Engineering a nanobody against a putative quinol monooxygenase

The target, a putative quinol monooxygenase from Roseobacteraceae: MNDIVHWVLEVEVKPGCLDGFLALMTELIEVTRQETGALSYEWTFNEDKTVCCLYERYRTSDDALIHLSSFDTFETRFLDLCVPVDFTVMGRPSEALRAKLAPDAPSYRTFEAGFHKAAVADH

The starting nanobody: EVQLVESGGGVVQPGGSLRLSCVASRITYSLYMMAWYRQTPGNQRDWLATIRGNGNTGYADSVKGRFTVSRDNAKNTVYLQMNSLRPEDTALYYCRDYYDRYWGQGTLVTVSS

The predicted pose of the binder on its target:
Amino acid sequence: MNDIVHWVLEVEVKPGCLDGFLALMTELIEVTRQETGALSYEWTFNEDKTVCCLYERYRTSDDALIHLSSFDTFETRFLDLCVPVDFTVMGRPSEALRAKLAPDAPSYRTFEAGFHKAAVADH
Amino acid sequence: EVQLVESGGGVVQPGGSLRLSCVASRITYSLYMMAWYRQTPGNQRDWLATIRGNGNTGYADSVKGRFTVSRDNAKNTVYLQMNSLRPEDTALYYCRDYYDRYWGQGTLVTVSS
């Protein structure tokens, strides 16, 4: 059974907000690193750092919910600093996770087939 | 700097329908999210429905299947179509610019049994 849930969140950094956005990014990476169910948490930018894509992968829907509960305390700062433009959720999110994400109105892509390899297992 | 004006509230019998409107004065809807909330006295505002600029929608379980959010970008307007209304839907209804965190003034819906 594939319980992995992952998503891509694309945001635009608000004018004048880059330094604050980078500080928030650093805090969120540190907090999320402590979550054993957060398997990937990657922030990538375009050349002038006006657009950021967040790539997040969670072992299960419950692990994603743990992350979202932690993120709730940062949400106001996040929305002060950037504009979420696009949000796509992939996998088989549980009903509880779908309910938590419903206010964000993401696009969903349901898992059909494939596999994940642990990077540690390959080195 | 965004001004939001809700309208379309009124008194309706159980099982009835209303369409609420929210007009935004100064933003483009193509990049933003708009949402509907409602509030009863002494309680927090409850999220009901969201619509993104790309047309994606999300609904709270309490209104799924009965309420429909839609938008008309040419008019800078978001709508909430409310069907199969119940007495517990009686509330002050607000629209919100989800990114700039502005609220409208609200429009009252009363479902009298």
């Amino acid at each position: 059974m594939n319980d992995i849930v992952h998503w891509v969140l694309e945001v635009e950094v608000k004018p004048g907000c880059l330094d604050g956005f980078l500080a928030l990014m650093t805090e969120l990476i540190e907090v999320t690193r402590q979550e054993t169910g957060a398997l990937s948490y990657e922030w990538t930018f375009n050349e002038d750092k006006t657009v950021c894509c967040l790539y997040e992968r969670y072992r299960t829907s419950d692990d994603a919910l743990i992350h979202l509960s932690s993120f709730d305390t940062f949400e106001t700062r996040f929305l002060d600093l950037c504009v979420p433009v696009d949000f796509t959720v992939m996998g088989r999110p549980s009903e509880a996770l779908r309910a938590k994400l419903a206010p964000d109105a993401p696009s969903y892509r349901t898992f059909e087939a494939g596999f994940h390899k642990a990077a540690v297992a390959d080195h | 700097e965004v001004q939001l004006v809700e309208s379309g509230g009124g008194v309706v019998q159980p099982g009835g329908s209303l369409r609420l409107s929210c007009v935004a004065s100064r933003i483009t809807y193509s990049l933003y999210m708009m949402a509907w909330y409602r509030q009863t006295p002494g309680n927090q505002r409850d999220w009901l429905a969201t619509i993104r600029g790309n047309g994606n929608t999300g609904y709270a379980d309490s209104v799924k299947g009965r309420f429909t959010v839609s938008r008309d970008n040419a008019k800078n307007t978001v709508y909430l179509q409310m069907n199969s209304l119940r007495p517990e839907d009686t509330a002050l209804y607000y629209c919100r610019d989800y990114y700039d965190r502005y609220w409208g003034q609200g429009t009252l819906v009363t479902v009298s049994s």

Residues are numbered sequentially along each chain, not by an antibody scheme. The site spans two stretches of the target, L79 to F87 and A102 to S107, with E12 and K14 nearby. At the start, the binder's CDR2 and framework residue W47 cover the second stretch, while CDR3 meets the first around L79 and V83. All structures and effects described here come from prediction and may not reflect real binding. Each trial makes replacements in the incumbent, the best binder so far.

Trial 1. For the Y32R, Y98N variant, predicted binding persists about unchanged. In CDR1, arginine gives up the packing of Y32 against target V83. In CDR3, position 98 trades a glancing contact with target P103 and D104 for another with L79. Neither tyrosine seems essential at this stage, and the starting design remains the incumbent.

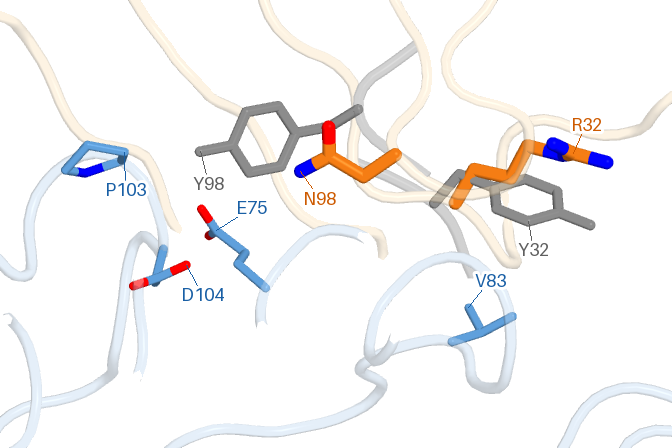
Y98N and Y32R near target V83, P103 and D104, with old side chains gray, new ones orange and target residues blue. These views use one predicted model apiece and draw its polar contacts as dashes; the text goes by what most predictions agree on, which may be fewer bonds.

Trial 2. The L31Y, N56K variant is predicted to be a weaker binder. N56 in CDR2 hydrogen-bonds to target S107 and the A105 backbone, whereas the longer lysine only grazes them. Y31 in CDR1 brushes target E12 and V83. A new salt bridge from binder R52 to target D86, and packing of Y98 on target L79, apparently fail to compensate. The incumbent stays.

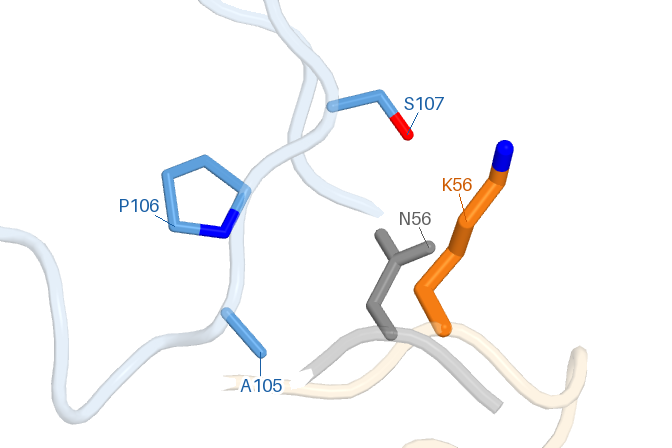
N56K beside target A105, P106 and S107.

Trial 3. Under R52L and Y98F, the interface is expected to become stronger. Leucine in CDR2 loses the arginine's hydrogen bond to the target D104 backbone but still packs on A105. F98, lacking the tyrosine hydroxyl, settles against target L79. Binder M33 also gains packing on target P84, and N54 a hydrogen bond to D86. Better nonpolar contact may explain the gain, though neither replacement is isolated. This variant becomes the incumbent.

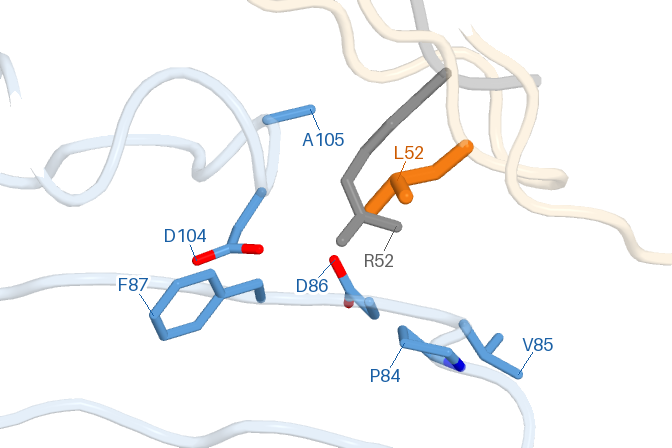
R52L among target P84, D86, D104 and A105.

Trial 4. If L31I and G58R are engineered into the incumbent, the target is predicted to find it a far looser partner. No reliable binding arrangement emerges. L31 has no stable target contact to lose, but G58 in CDR2 lies just against target A102 and A105, where an arginine may not fit. Both replacements are discarded.

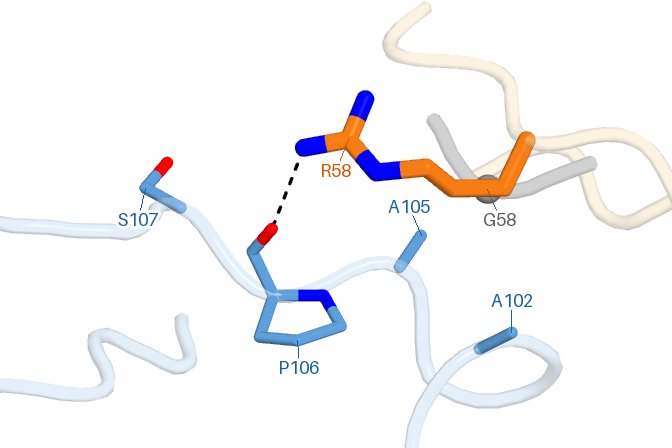
G58R near target A102, A105 and P106.

Trial 5. As for L31M and N54Y, the binder ends up binding about as well as before in the model. Tyrosine exchanges N54's hydrogen bonds to target D86 and the V85 backbone for packing on D86, while M31 skims target P84 and V85. Binder L52 gains packing on target D86 and N56 bonds to the F87 backbone, but T50 loses packing on P103. These changes seem to cancel, and the incumbent stays.

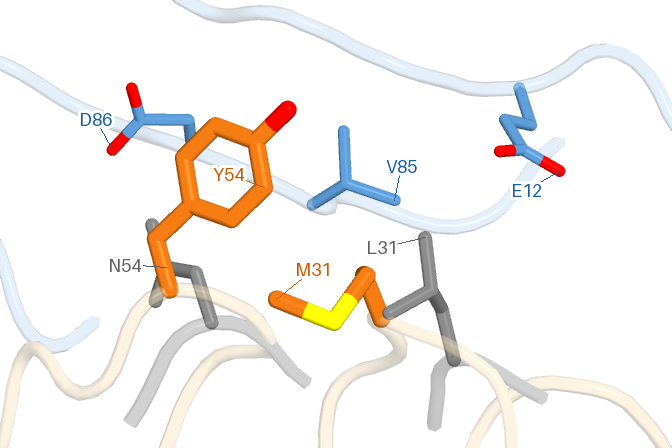
N54Y and L31M with target E12, V85 and D86.

Trial 6. For the L52I, R101P variant, predicted binding deteriorates. Isoleucine packs on target D86 instead of A105. Proline removes the salt bridge from R101 in CDR3 to target D80, makes no lasting contact and may constrain the loop. Binder F98 gains a backbone hydrogen bond to target K14, but the pair is not kept.

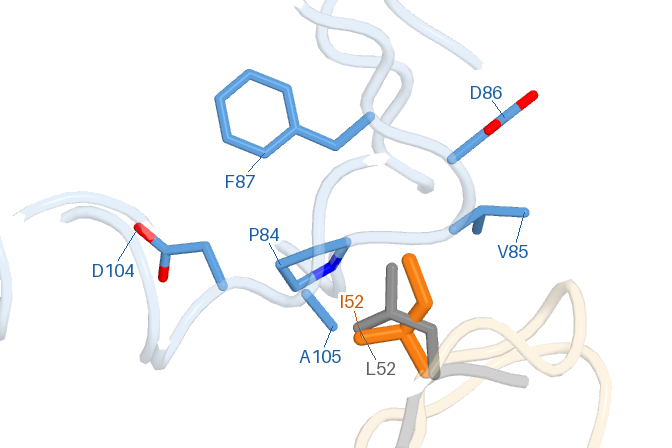
L52I among target P84, D86 and A105.

Trial 7. The T50L, N56L variant is predicted to be a much weaker binder, and cannot be placed on the target with confidence. In the incumbent's CDR2, T50 hydrogen-bonds to the target P103 backbone and N56 to S107, and both pack on A105. Leucine side chains can form neither bond, a plausible cause of the decline. The incumbent stays.

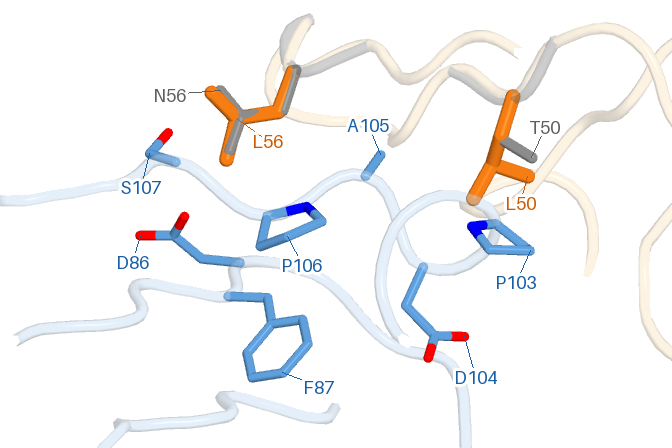
N56L and T50L laid onto the earlier design's pose, near target P103, A105 and S107.

Trial 8. Under L31I and N56L, the modelled interface becomes much weaker, again without a dependable arrangement. T50 is intact this time, so suspicion falls on the loss of N56 beside target A105 and S107. However, L31I also appears in trial 4 and cannot be cleared. Neither is retained.

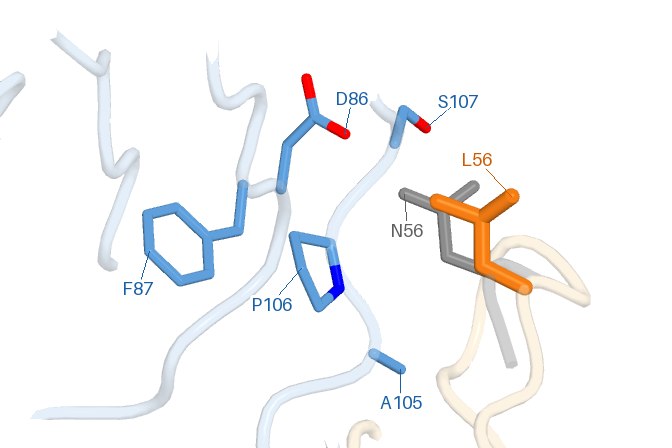
N56L beside target F87, A105 and S107.

Trial 9. With L52I and G58R, the target is expected to find the binder a far looser partner, and the complex is unresolved. Since L52I still permits a defined interface in trial 6, the likelier cause is arginine crowding target A102 and A105. The incumbent stays.

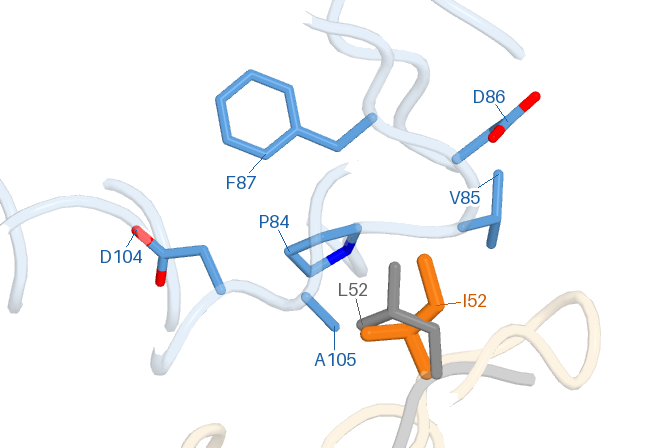
L52I with target D86, D104 and A105.

Trial 10. As for T57I and R101Q, the binder ends up with better predicted binding. Position 57 in CDR2 only brushes target A105 before and after. Glutamine gives up the salt bridge to target D80 and lightly touches T76, L79 and D80, so that charge pair is evidently dispensable. Binder N56 loses packing on target A105, but L52 and N54 now pack on D86, and N54 forms a backbone-to-backbone hydrogen bond with V85. A closer fit of CDR2 along this target strand may explain the gain. Both replacements enter the incumbent.

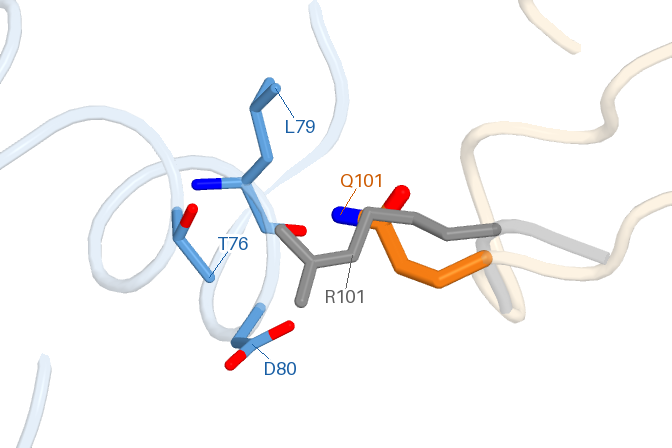
R101Q beside target T76, L79 and D80.

Trial 11. For the L52F, G58V variant, predicted binding deteriorates sharply, and no trustworthy complex forms. L52 packs between target D86 and A105, where a phenyl ring may be too bulky. Valine, like arginine earlier, adds a side chain where G58 has none. Either could obstruct the fit, and the incumbent stays.

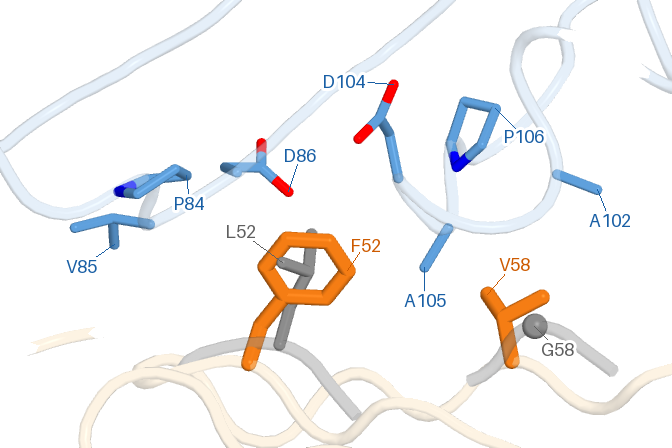
L52F and G58V near target D86, A102 and A105.

Trial 12. The T50V, N56S variant is predicted to be a much weaker binder, with no settled position on the target. Valine resembles threonine in shape but lacks the hydroxyl that bonds to the target P103 backbone. Serine stays polar but may be too short to replace N56 against target S107. The two effects cannot be separated, and the pair is dropped.

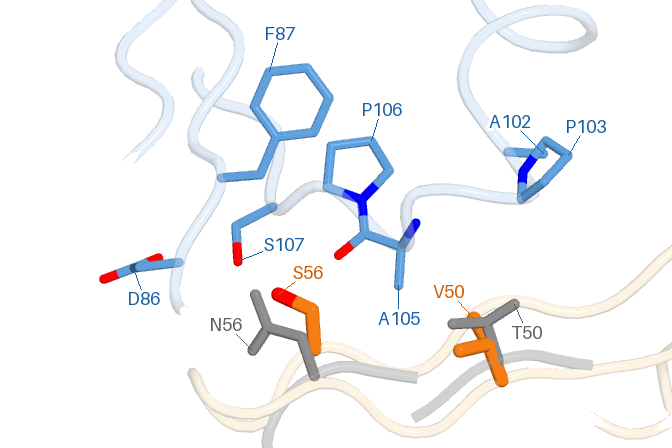
T50V and N56S laid onto the earlier design's pose, near target P103, A105 and S107.

Trial 13. Under Y29K and M33L, both in CDR1, the interface is expected to become weaker. K29 makes a salt bridge to target E12 where tyrosine had no stable contact, and L33 packs on target P84 as methionine did. Binder Y32, L52 and N56 gain packing, but L52 leaves target A105 and N54 loses its backbone pairing with V85. That shift in CDR2 may outweigh the new charge pair. The incumbent stays.

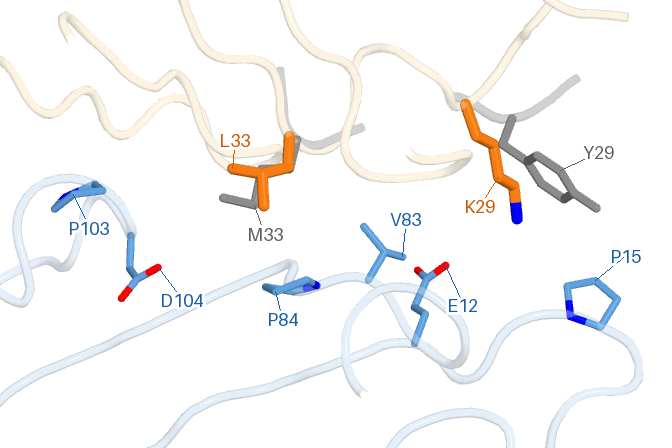
M33L and Y29K with target E12, V83 and P84.

Trial 14. If L31P and D100Y are engineered into the incumbent, the target is predicted to find it a tighter partner. Neither position holds a steady target contact before or after, and binder Y99 loses packing on target K14, so the contacts do not explain the gain. Proline might stiffen CDR1, and tyrosine removes a negative charge from CDR3 near an acidic site, but both explanations are conjecture. This variant becomes the incumbent.

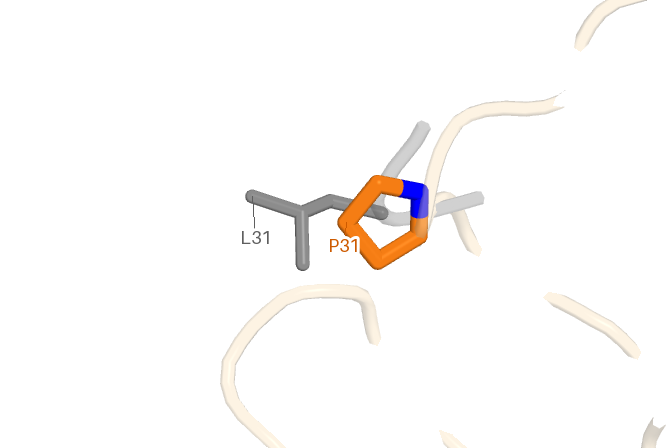
L31P, with no target residue close enough to be drawn.

Trial 15. As for L52K and Y59I, the binder ends up binding worse in the model. Position 59 in CDR2 makes no stable contact either way. Lysine, like the original arginine, packs on target A105 and bonds to the D104 backbone, but it gives up leucine's packing on D86. Although binder T50 and N56 regain contacts, N54 loses its hydrogen bonds to target V85 and D86, and M33 leaves P84. A long cationic side chain here seems to draw the binder away from that strand. The incumbent stays.

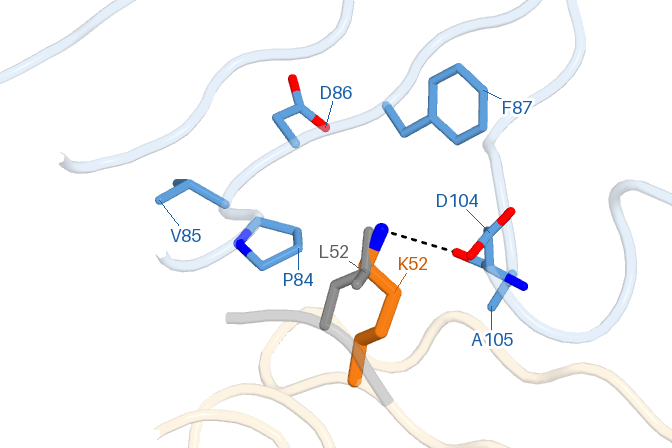
L52K among target V85, D86, D104 and A105.

Trial 16. For the T50Y, N56L variant, predicted binding deteriorates greatly, leaving no credible arrangement. Tyrosine has a hydroxyl, but its ring probably carries it too far to reproduce T50's bond to the target P103 backbone. N56L, which alters a residue packed on target A105, could also account for the result. Neither is kept.

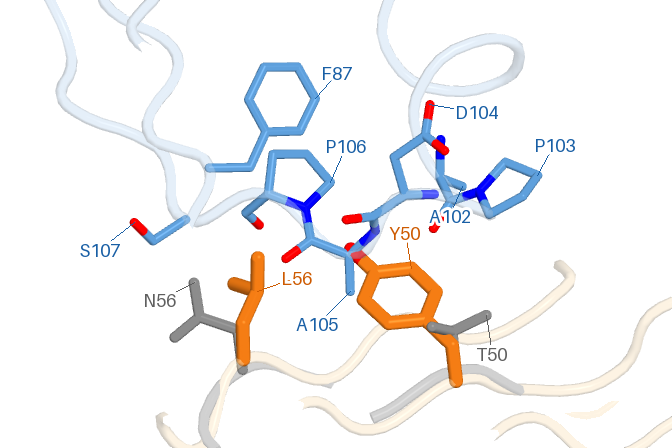
N56L and T50Y laid onto the earlier design's pose, near target P103, A105 and S107.

Trial 17. The Y32G, L52P variant is predicted to be a much weaker binder, and it shifts on the target. Glycine removes Y32's hydrogen bond to target E12 and its packing on E12 and V83. Proline loses L52's packing on target D86 and A105 and may distort CDR2. Binder N56 regains its bond to target S107, but M33 and N54 lose their hold on P84 to D86. The incumbent stays.

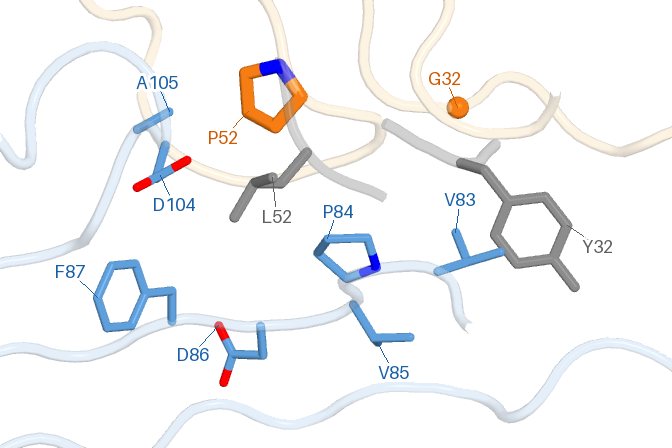
L52P and Y32G with target V83, D86 and A105.

The best design is that of trial 14, which carries L31P, R52L, T57I, Y98F, D100Y and R101Q. It is predicted to bind far better than the start, with a confidently modelled interface.

Its sequence: EVQLVESGGGVVQPGGSLRLSCVASRITYSPYMMAWYRQTPGNQRDWLATILGNGNIGYADSVKGRFTVSRDNAKNTVYLQMNSLRPEDTALYYCRDFYYQYWGQGTLVTVSS

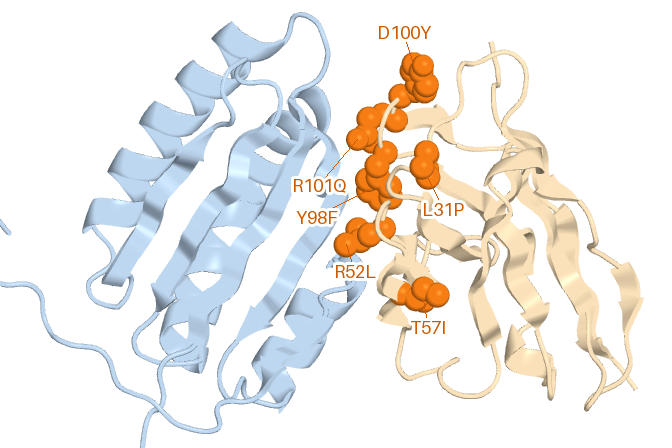
The final complex, with the target pale blue, the binder pale orange and side chains that differ from the start as orange spheres.

The predictions favor a binder whose CDR2 fits closely between the target's P84 to D86 strand and its A102 to A105 stretch. They favor a small hydroxyl residue, T50, bonding to the target P103 backbone, and a medium nonpolar one, L52, packing on D86 and A105. N54 bonds to target V85 and D86, though tyrosine is tolerated there. Asparagine is preferred at 56, against target A105, and glycine at 58.

Around this core, binder W47 covers target A102 and P103, and M33 meets P84. Aromatic Y32, F98 and Y99 pack on target E12, L79 and V83, with F98 and Y99 also making backbone hydrogen bonds to K14. Neutral Q101 bonds to the target L79 backbone.

The predictions disfavor added bulk at 58, replacement of T50 or N56, and long charged residues or proline at 52. New salt bridges do not ensure a gain. Because every replacement is tested in a pair, each preference remains an inference.